# Fitting a minibinder around a methionine

A methionine sits midway along a helix of UPF0178 protein DMR_20710, from Solidesulfovibrio magneticus, with leucines beside it and charged residues on either flank. The second and third helices of a 92-residue minibinder lie against this patch. All structures and binding effects here are computed, not measured, and may be mistaken.

Target sequence: MKIYADADALPTPIKDILCRAAMRRGIALVLVANKALRFPESPHITAVRVGQGFDVVDGVIVERVAPGDLVITADIPLAAQVVEKDAHALNPRGERYTRDNILGKLAMRGLLSELRDSGVVTGGPPPLSNRDREAFANQLDQFLRQYTGN

Starting binder: DDDDDDDDAELEELAAMMQEPGVTADERYLYRIFRLLIRKRREARRKYRRSSSPEDRARYKELAEYLRDKKKRARRIIKFFRRLRLRRQRQQ

This is the structural model for those sequences.
């Protein structure tokens, strides 16, 4: 089992949580990015540098992900492709995407996007909070416990 | 008005659902969106009735129809998430 993340899009506190969890549990973490990244030196953490372009990082993740792998993403279309391959998707705010909820999440995002574009709804998502970081860490640990027996 | 009566019935239905145990954050947020859409549609319909300009009347009519469609989508999505919640509760 491997963990994949689009490191260009990943908030630094979430990347730090991921790196610590991968090292602590001995689980492979693959950071995919088009930028140079700073991360701890570890045999469990690797970076895959890709060319620039729309969706290049997502394409690499989908190509490599295998059943049972975990993908860290806030991008619902990527999460949908991930769950279609029998892999798992976890949002940086601690929300799991599943086969059962993904269509509802897509519908909700589409509706809100349309309302925002038309001016009916204003404002973007709130900044990442300490509560979000804790929720992410807790959900990540709960998921990884299945593979380490803790 | 018939539309206002329909909206009140839908609001009552969803308000009751929001009192159920285990209502999710998605359900609560979409309920707020649903209420906002009803309010904005009523405003658009008032502006339609008060306008004498054919261009403004057409614009407000189109907006009211748009908001009605979005309101219906919000309600469907709320009910989708409710069904998932109820299924999970039965599996406990």
């Amino acid at each position: 089992m491997k963990i994949y993340a689009d490191a260009d899009a990943l908030p630094t506190p979430i990347k730090d949580i991921l790196c610590r969890a991968a090292m602590r549990r001995g689980i492979a973490l693959v950071l995919v990015a088009n930028k140079a990244l700073r991360f701890p030196e570890s045999p469990h953490i690797t970076a895959v540098r890709v060319g620039q372009g729309f969706d290049v990082v997502d394409g690499v993740i989908v190509e490599r992900v295998a059943p049972g792998d975990l993908v860290i993403t806030a991008d619902i279309p990527l999460a949908a492709q991930v769950v279609e391959k029998d892999a798992h998707a976890l949002n940086p705010r601690g929300e799991r995407y599943t086969r059962d909820n993904i269509l509802g999440k897509l519908a909700m995002r589409g509706l809100l996007s349309e309302l925002r574009d038309s001016g009916v709804v204003t404002g973007g998502p709130p900044p990442l909070s300490n509560r979000d970081r804790e929720a992410f860490a807790n959900q990540l640990d709960q998921f990884l416990r299945q593979y380490t027996g803790n | 008005d018939d539309d206002d009566d329909d909206d009140d019935a839908e609001l009552e239905e969803l308000a009751a659902m929001m009192q159920e145990p285990g209502v999710t954050a998605d359900e609560r947020y979409l309920y707020r969106i649903f209420r906002l859409l009803i309010r904005k549609r009523r405003e658009a319909r008032r502006k339609y009735r008060r306008s004498s300009s054919p261009e403004d009347r057409a614009r407000y009519k189109e907006l009211a129809e748009y908001l009605r469609d979005k309101k219906k989508r919000a309600r469907r999505i709320i009910k989708f998430f409710r069904r998932l919640r109820l299924r999970r509760q039965r599996q406990q």

Each variant is compared with the template, the best design so far. Mutations are always in the binder, and every residue numbered 93 or higher belongs to the target.

## Along the target helix

What happens with D to Q at position 26, Y to W at 66 and R to Q at 73? D26 forms a salt bridge with K105, Y66 hydrogen-bonds to S118 and the E114 backbone, and R73 pairs with E114.

The modelled interface holds level, so the starting design remains the template. Q26 hydrogen-bonds to K105, W66 rests against E114, L115 and S118, and Q73 only grazes the target. Added packing may offset the lost salt bridges.

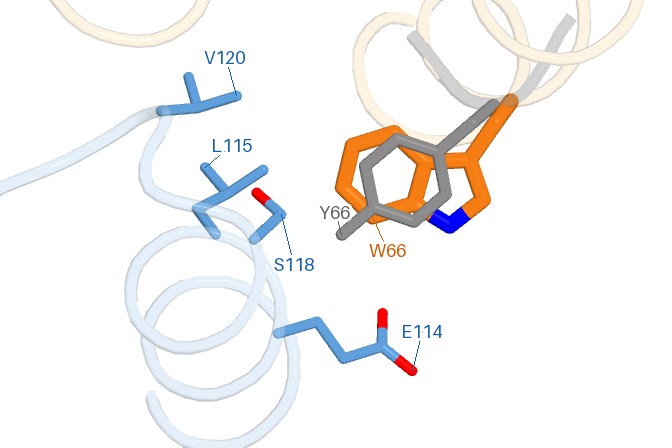
Y to W at position 66, with the old side chain gray, the new one orange, and target residues E114, L115, S118 and V120 blue. In every panel, a dashed line is a polar contact in that particular model; the text follows the consensus of the predictions, so the two can differ.

How does the binder take D to L at position 26, Y to V at 29 and K to V at 40? D26 meets K105 and M108, Y29 covers M108 and L112, and K40 leans on V120.

This variant is far inferior by the score. It cannot be placed reliably on the target, so contacts offer no explanation.

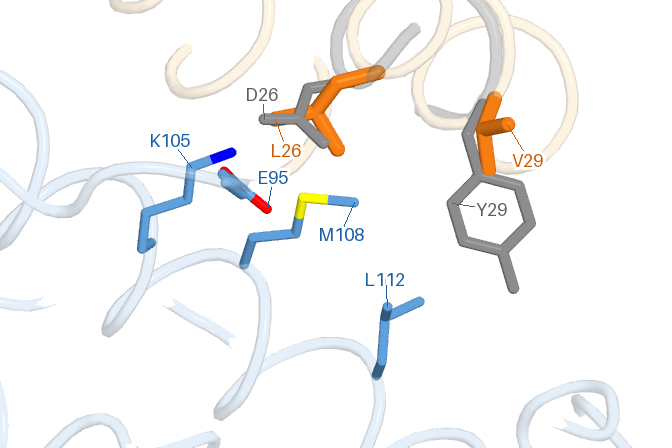
Y to V at position 29 and D to L at 26, overlaid on the template's pose near E95, K105, M108 and L112.

What about Y to R at position 66, F to H at 80 and F to W at 81? Y66 contacts E114 and S118, both phenylalanines lie over G104, and F81 also reaches K105 and M108.

The modelled interface deteriorates. R66 finds no lasting partner, H80 hardly reaches the target, and although W81 contacts G104 and M108, both L30 and I77 lose M108. The larger ring may disturb its neighbours, but its effect is not isolated.

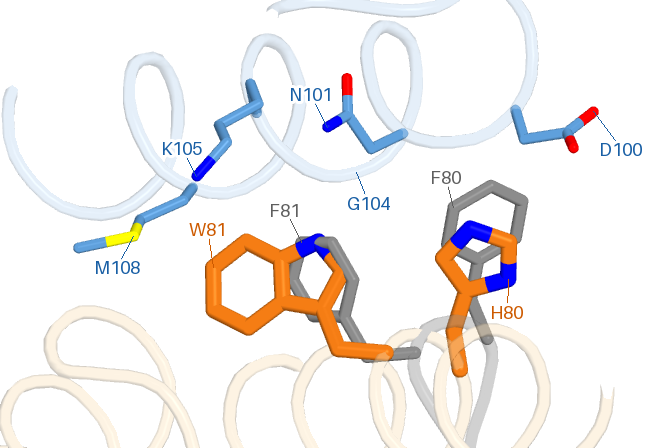
F to W at position 81 and F to H at 80, near D100, G104, K105 and M108.

## The two ends of the site

Where do K to H at position 40, L to R at 63 and Y to W at 66 lead? K40 touches V120, L63 has no stable contact, and Y66 hydrogen-bonds to E114 and S118.

The modelled interface improves, and all three mutations enter the template. W66 spreads over E114, L115 and S118, H40 and R63 make glancing contacts, and Y29 gains a hydrogen bond to the T122 backbone. Tryptophan's broad ring plausibly suits this helix end, though it brings no net gain in the first variant.

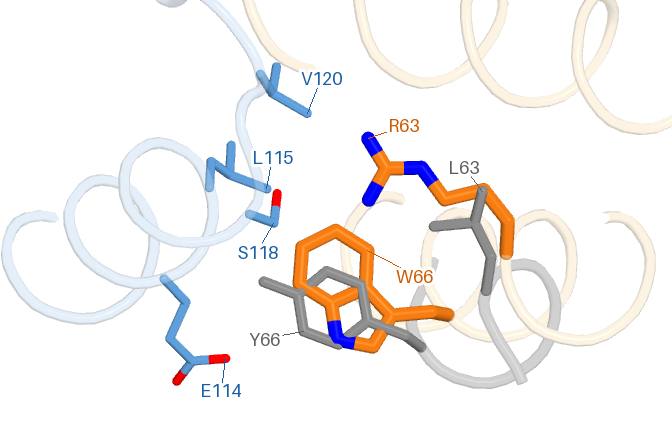
Y to W at position 66 and L to R at 63, beside E114, L115, S118 and V120.

What follows from R to E at position 63, R to G at 73 and F to I at 81? R63 brushes S118 and V120, R73 contacts L111 and E114, and F81 covers G104 and K105.

By the score, the result is inferior. E63 and G73 make no stable contact, I81 skims G104, and L84 loses D100 and N101. Reduced packing may contribute, as may glycine's tendency to loosen a helix.

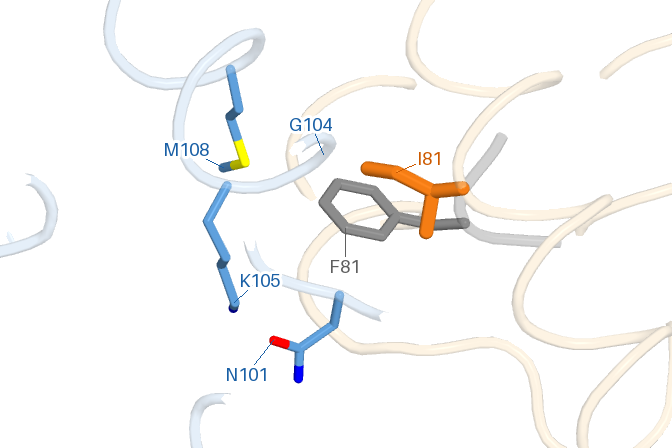
F to I at position 81, near N101, G104, K105 and M108.

And R to N at position 63, R to F at 73 and F to R at 81? Again, the old residues sit by S118 and V120, L111 and E114, and G104 and K105, respectively.

Here too the modelled interface deteriorates. N63 loses contact, and F73 keeps L111 without the salt bridge. R81 pairs with E95 but lies close to K105, whose positive charge may cancel the benefit.

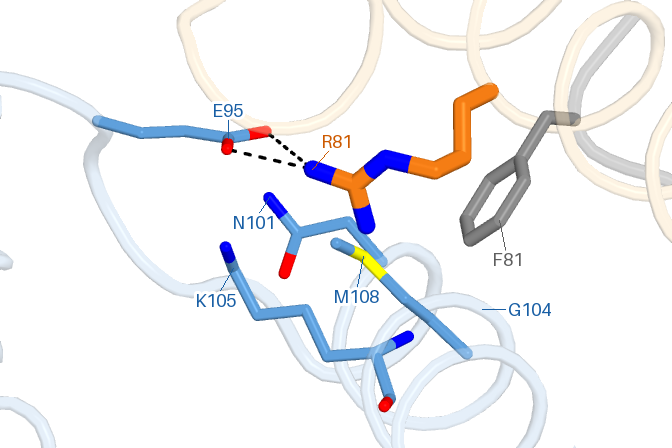
F to R at position 81, with E95, G104 and K105.

How do Y to I at position 29, R to Q at 63 and F to Y at 81 fare? Y29 touches M108 and L112 and hydrogen-bonds to the T122 and G123 backbone. R63 grazes S118 and V120, and F81 lies on G104 and K105.

The variant scores as inferior. I29 retains only M108, Q63 disengages, and Y81 hydrogen-bonds to the G104 and K105 backbone. The contacts do not single out a cause, but new hydrogen bonds evidently guarantee no gain.

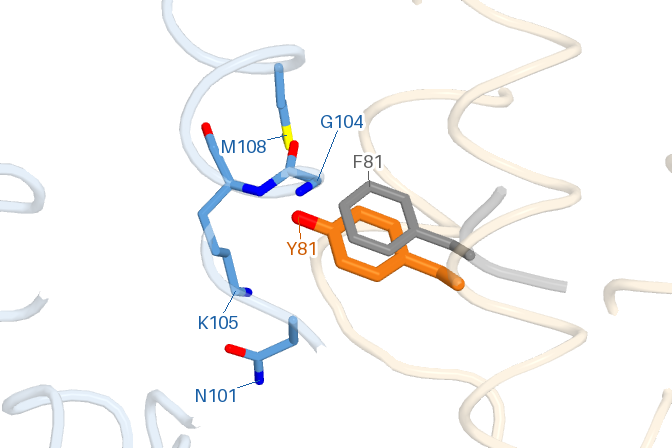
F to Y at position 81, beside N101, G104, K105 and M108.

What comes of R to A at position 73, F to A at 81 and L to D at 84? R73 meets L111 and E114, F81 meets G104 and K105, and L84 rests on D100 and N101.

The score is essentially unchanged, and the template stays. The alanines contribute little contact, while D84 hydrogen-bonds to N101, close to the like-charged E95. New contacts from T24 to E95 and A25 to R93 suggest a shifted fit that compensates for the missing ring.

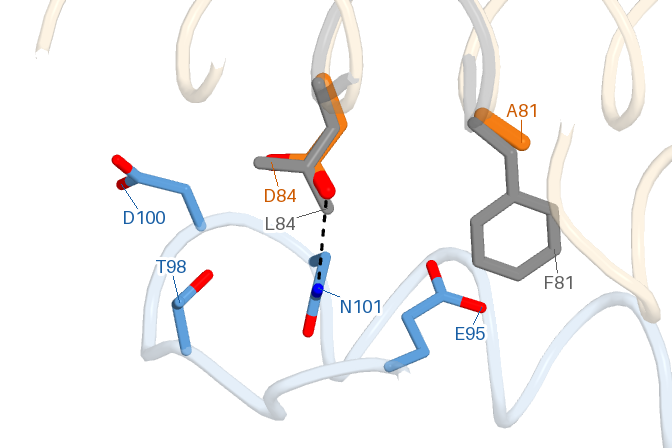
L to D at position 84 and F to A at 81 near E95, D100 and N101, with the template overlaid on the new pose.

## The central patch and its rim

What is the effect of Y to E at position 29, L to S at 37 and R to K at 68? Y29 spans M108, L112 and the T122 loop, L37 touches L115, and R68 has no regular partner.

The modelled interface neither improves nor deteriorates, so nothing carries forward. E29 keeps M108, S37 skims L115, and K68 stays free. New packing of H40 on V120 and K70 on E114 may make up the difference.

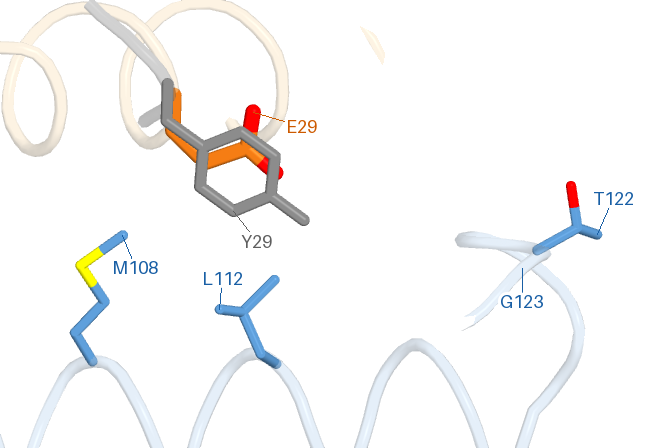
Y to E at position 29, near M108, L112, T122 and G123.

How about D to Y at position 26, K to I at 70 and F to N at 80? D26 and K70 form salt bridges with K105 and E114, respectively, and F80 covers G104.

The modelled interface deteriorates sharply. Y26 touches K105 and I70 keeps lysine's contacts with L111 and L115, but both bridges vanish. N80 merely brushes D100, and Y29 loses M108 and its loop hydrogen bonds. Losing charge pairs and packing together probably explains the fall.

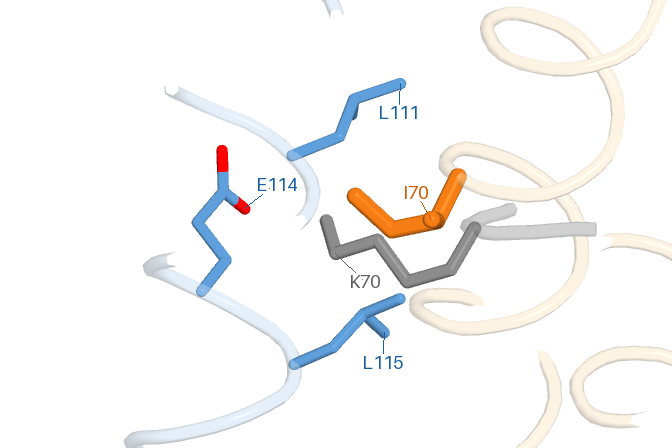
K to I at position 70, beside L111, E114 and L115.

What do Y to E at position 29, W to F at 66 and R to Q at 73 bring? Y29 links M108 and L112 to the loop, W66 covers E114, L115 and S118, and R73 pairs with E114.

The variant roughly ties with the template, which is retained. E29 holds M108, F66 keeps L115 and S118, Q73 makes faint contact, and R63 hydrogen-bonds to the S118 backbone. A smaller aromatic ring seems adequate at 66.

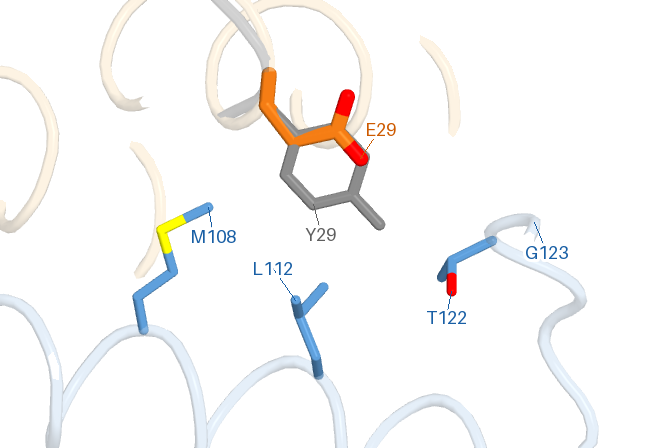
Y to E at position 29, with M108, L112 and loop residues T122 and G123.

What changes with I to W at position 77, F to L at 81 and L to R at 84? I77 nestles among A107, M108 and L111, F81 lies on G104 and K105, and L84 meets D100 and N101.

This design is far inferior by the score. W77 contacts G104 and A107 but not M108, L81 disengages, and R84 keeps leucine's partners. F80 also loses G104, and Y29 loses M108, suggesting that a bulky ring at 77 displaces the surrounding packing.

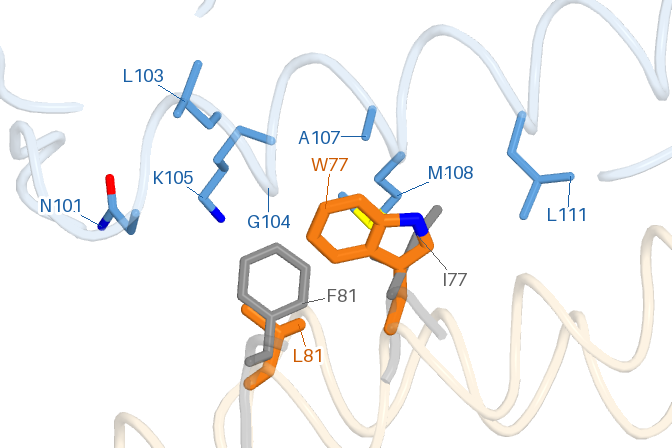
I to W at position 77 and F to L at 81, near G104, A107, M108 and L111.

Do Y to E at position 29, A to R at 58 and R to Q at 73 alter the picture? Y29 reaches M108, L112 and the loop, A58 has no stable contact, and R73 meets L111 and E114.

The modelled interface is comparable, and the template stands. E29 retains M108, R58 finds no partner, Q73 grazes L111, and H40 settles on V120. Tyrosine's loop hydrogen bonds again appear dispensable.

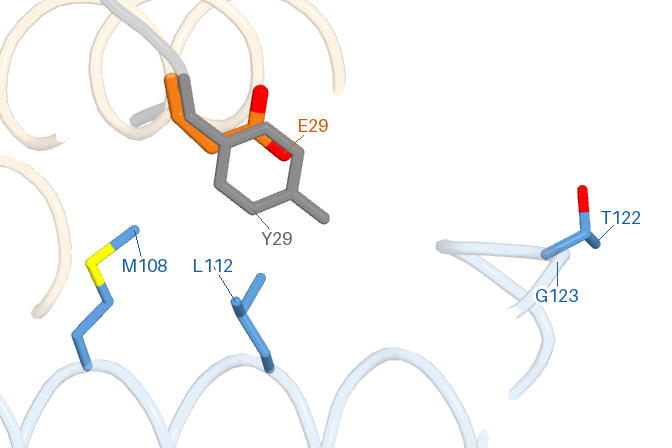
Y to E at position 29, shown against M108, L112, T122 and G123.

Where do A to D at position 25, R to Q at 73 and I to L at 77 take the design? A25 has no regular partner, R73 contacts L111 and E114, and I77 touches A107, M108 and L111.

The variant is superior by the score and becomes the template. D25 makes no lasting contact, Q73 skims L111, L77 sits on A107 and M108, and H40 closes onto V120. Since Q73 also appears in variants that tie, leucine's fit or an indirect effect of D25 may be responsible. The contacts leave this unresolved.

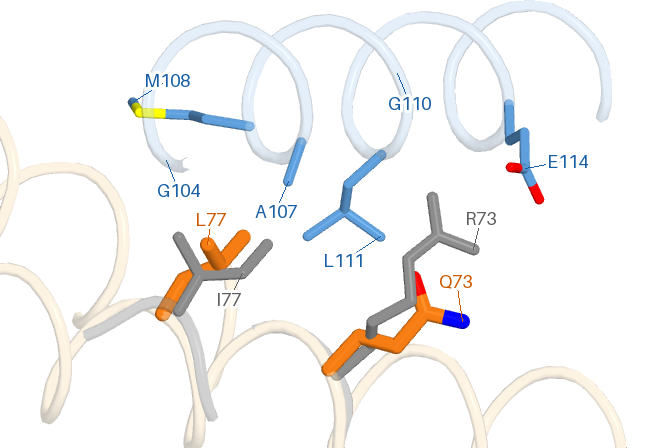
I to L at position 77 and R to Q at 73, beside A107, M108, L111 and E114.

What results from D to V at position 26, Y to L at 29 and L to Y at 77? All three old residues touch M108, with D26 also reaching K105, Y29 reaching L112 and T122, and L77 reaching A107.

The modelled interface deteriorates greatly. V26 keeps M108 without the salt bridge, L29 loses contact, and Y77 touches A107, M108 and L111. The lost charge pair, crowding at 77 and weaker packing at 29 are all plausible causes.

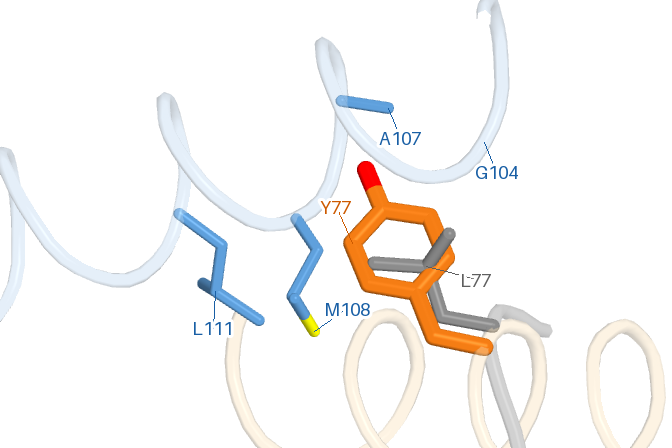
L to Y at position 77, near G104, A107, M108 and L111.

## The whole interface

The best design, superior to the start by the score, combines A to D at position 25, K to H at 40, L to R at 63, Y to W at 66, R to Q at 73 and I to L at 77.

Final binder: DDDDDDDDAELEELAAMMQEPGVTDDERYLYRIFRLLIRHRREARRKYRRSSSPEDRARYKERAEWLRDKKKQARRLIKFFRRLRLRRQRQQ

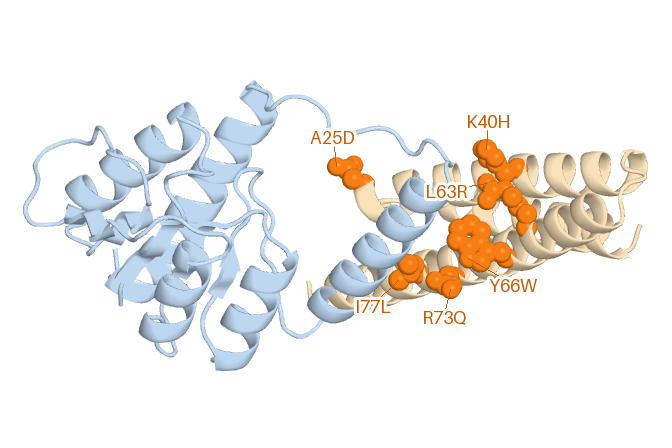
The final complex, with the target pale blue, the binder pale orange and side chains that differ from the start as orange spheres.

The predictions favor a largely hydrophobic face over the target's M108, L112, L115 and V120, supplied by binder residues Y29, L30, I33, L36, L37 and H40. They favor a medium aliphatic side chain at 77, an aromatic ring at 66, and phenylalanines at 80 and 81 over G104. At the edges, D26 and K70 complement K105 and E114, although a hydrogen-bonding glutamine at 26 is tolerated. Position 73 does not need its salt bridge, and 29 accepts glutamate.

Because mutations come in groups, the cautions are inferences. Every variant with a hydrophobic or aromatic residue at 26, an aliphatic one at 29, a large ring at 77 or a replacement for F80 is predicted to be inferior. Replacing F81 is risky too, and breaks even only once, when new contacts form elsewhere.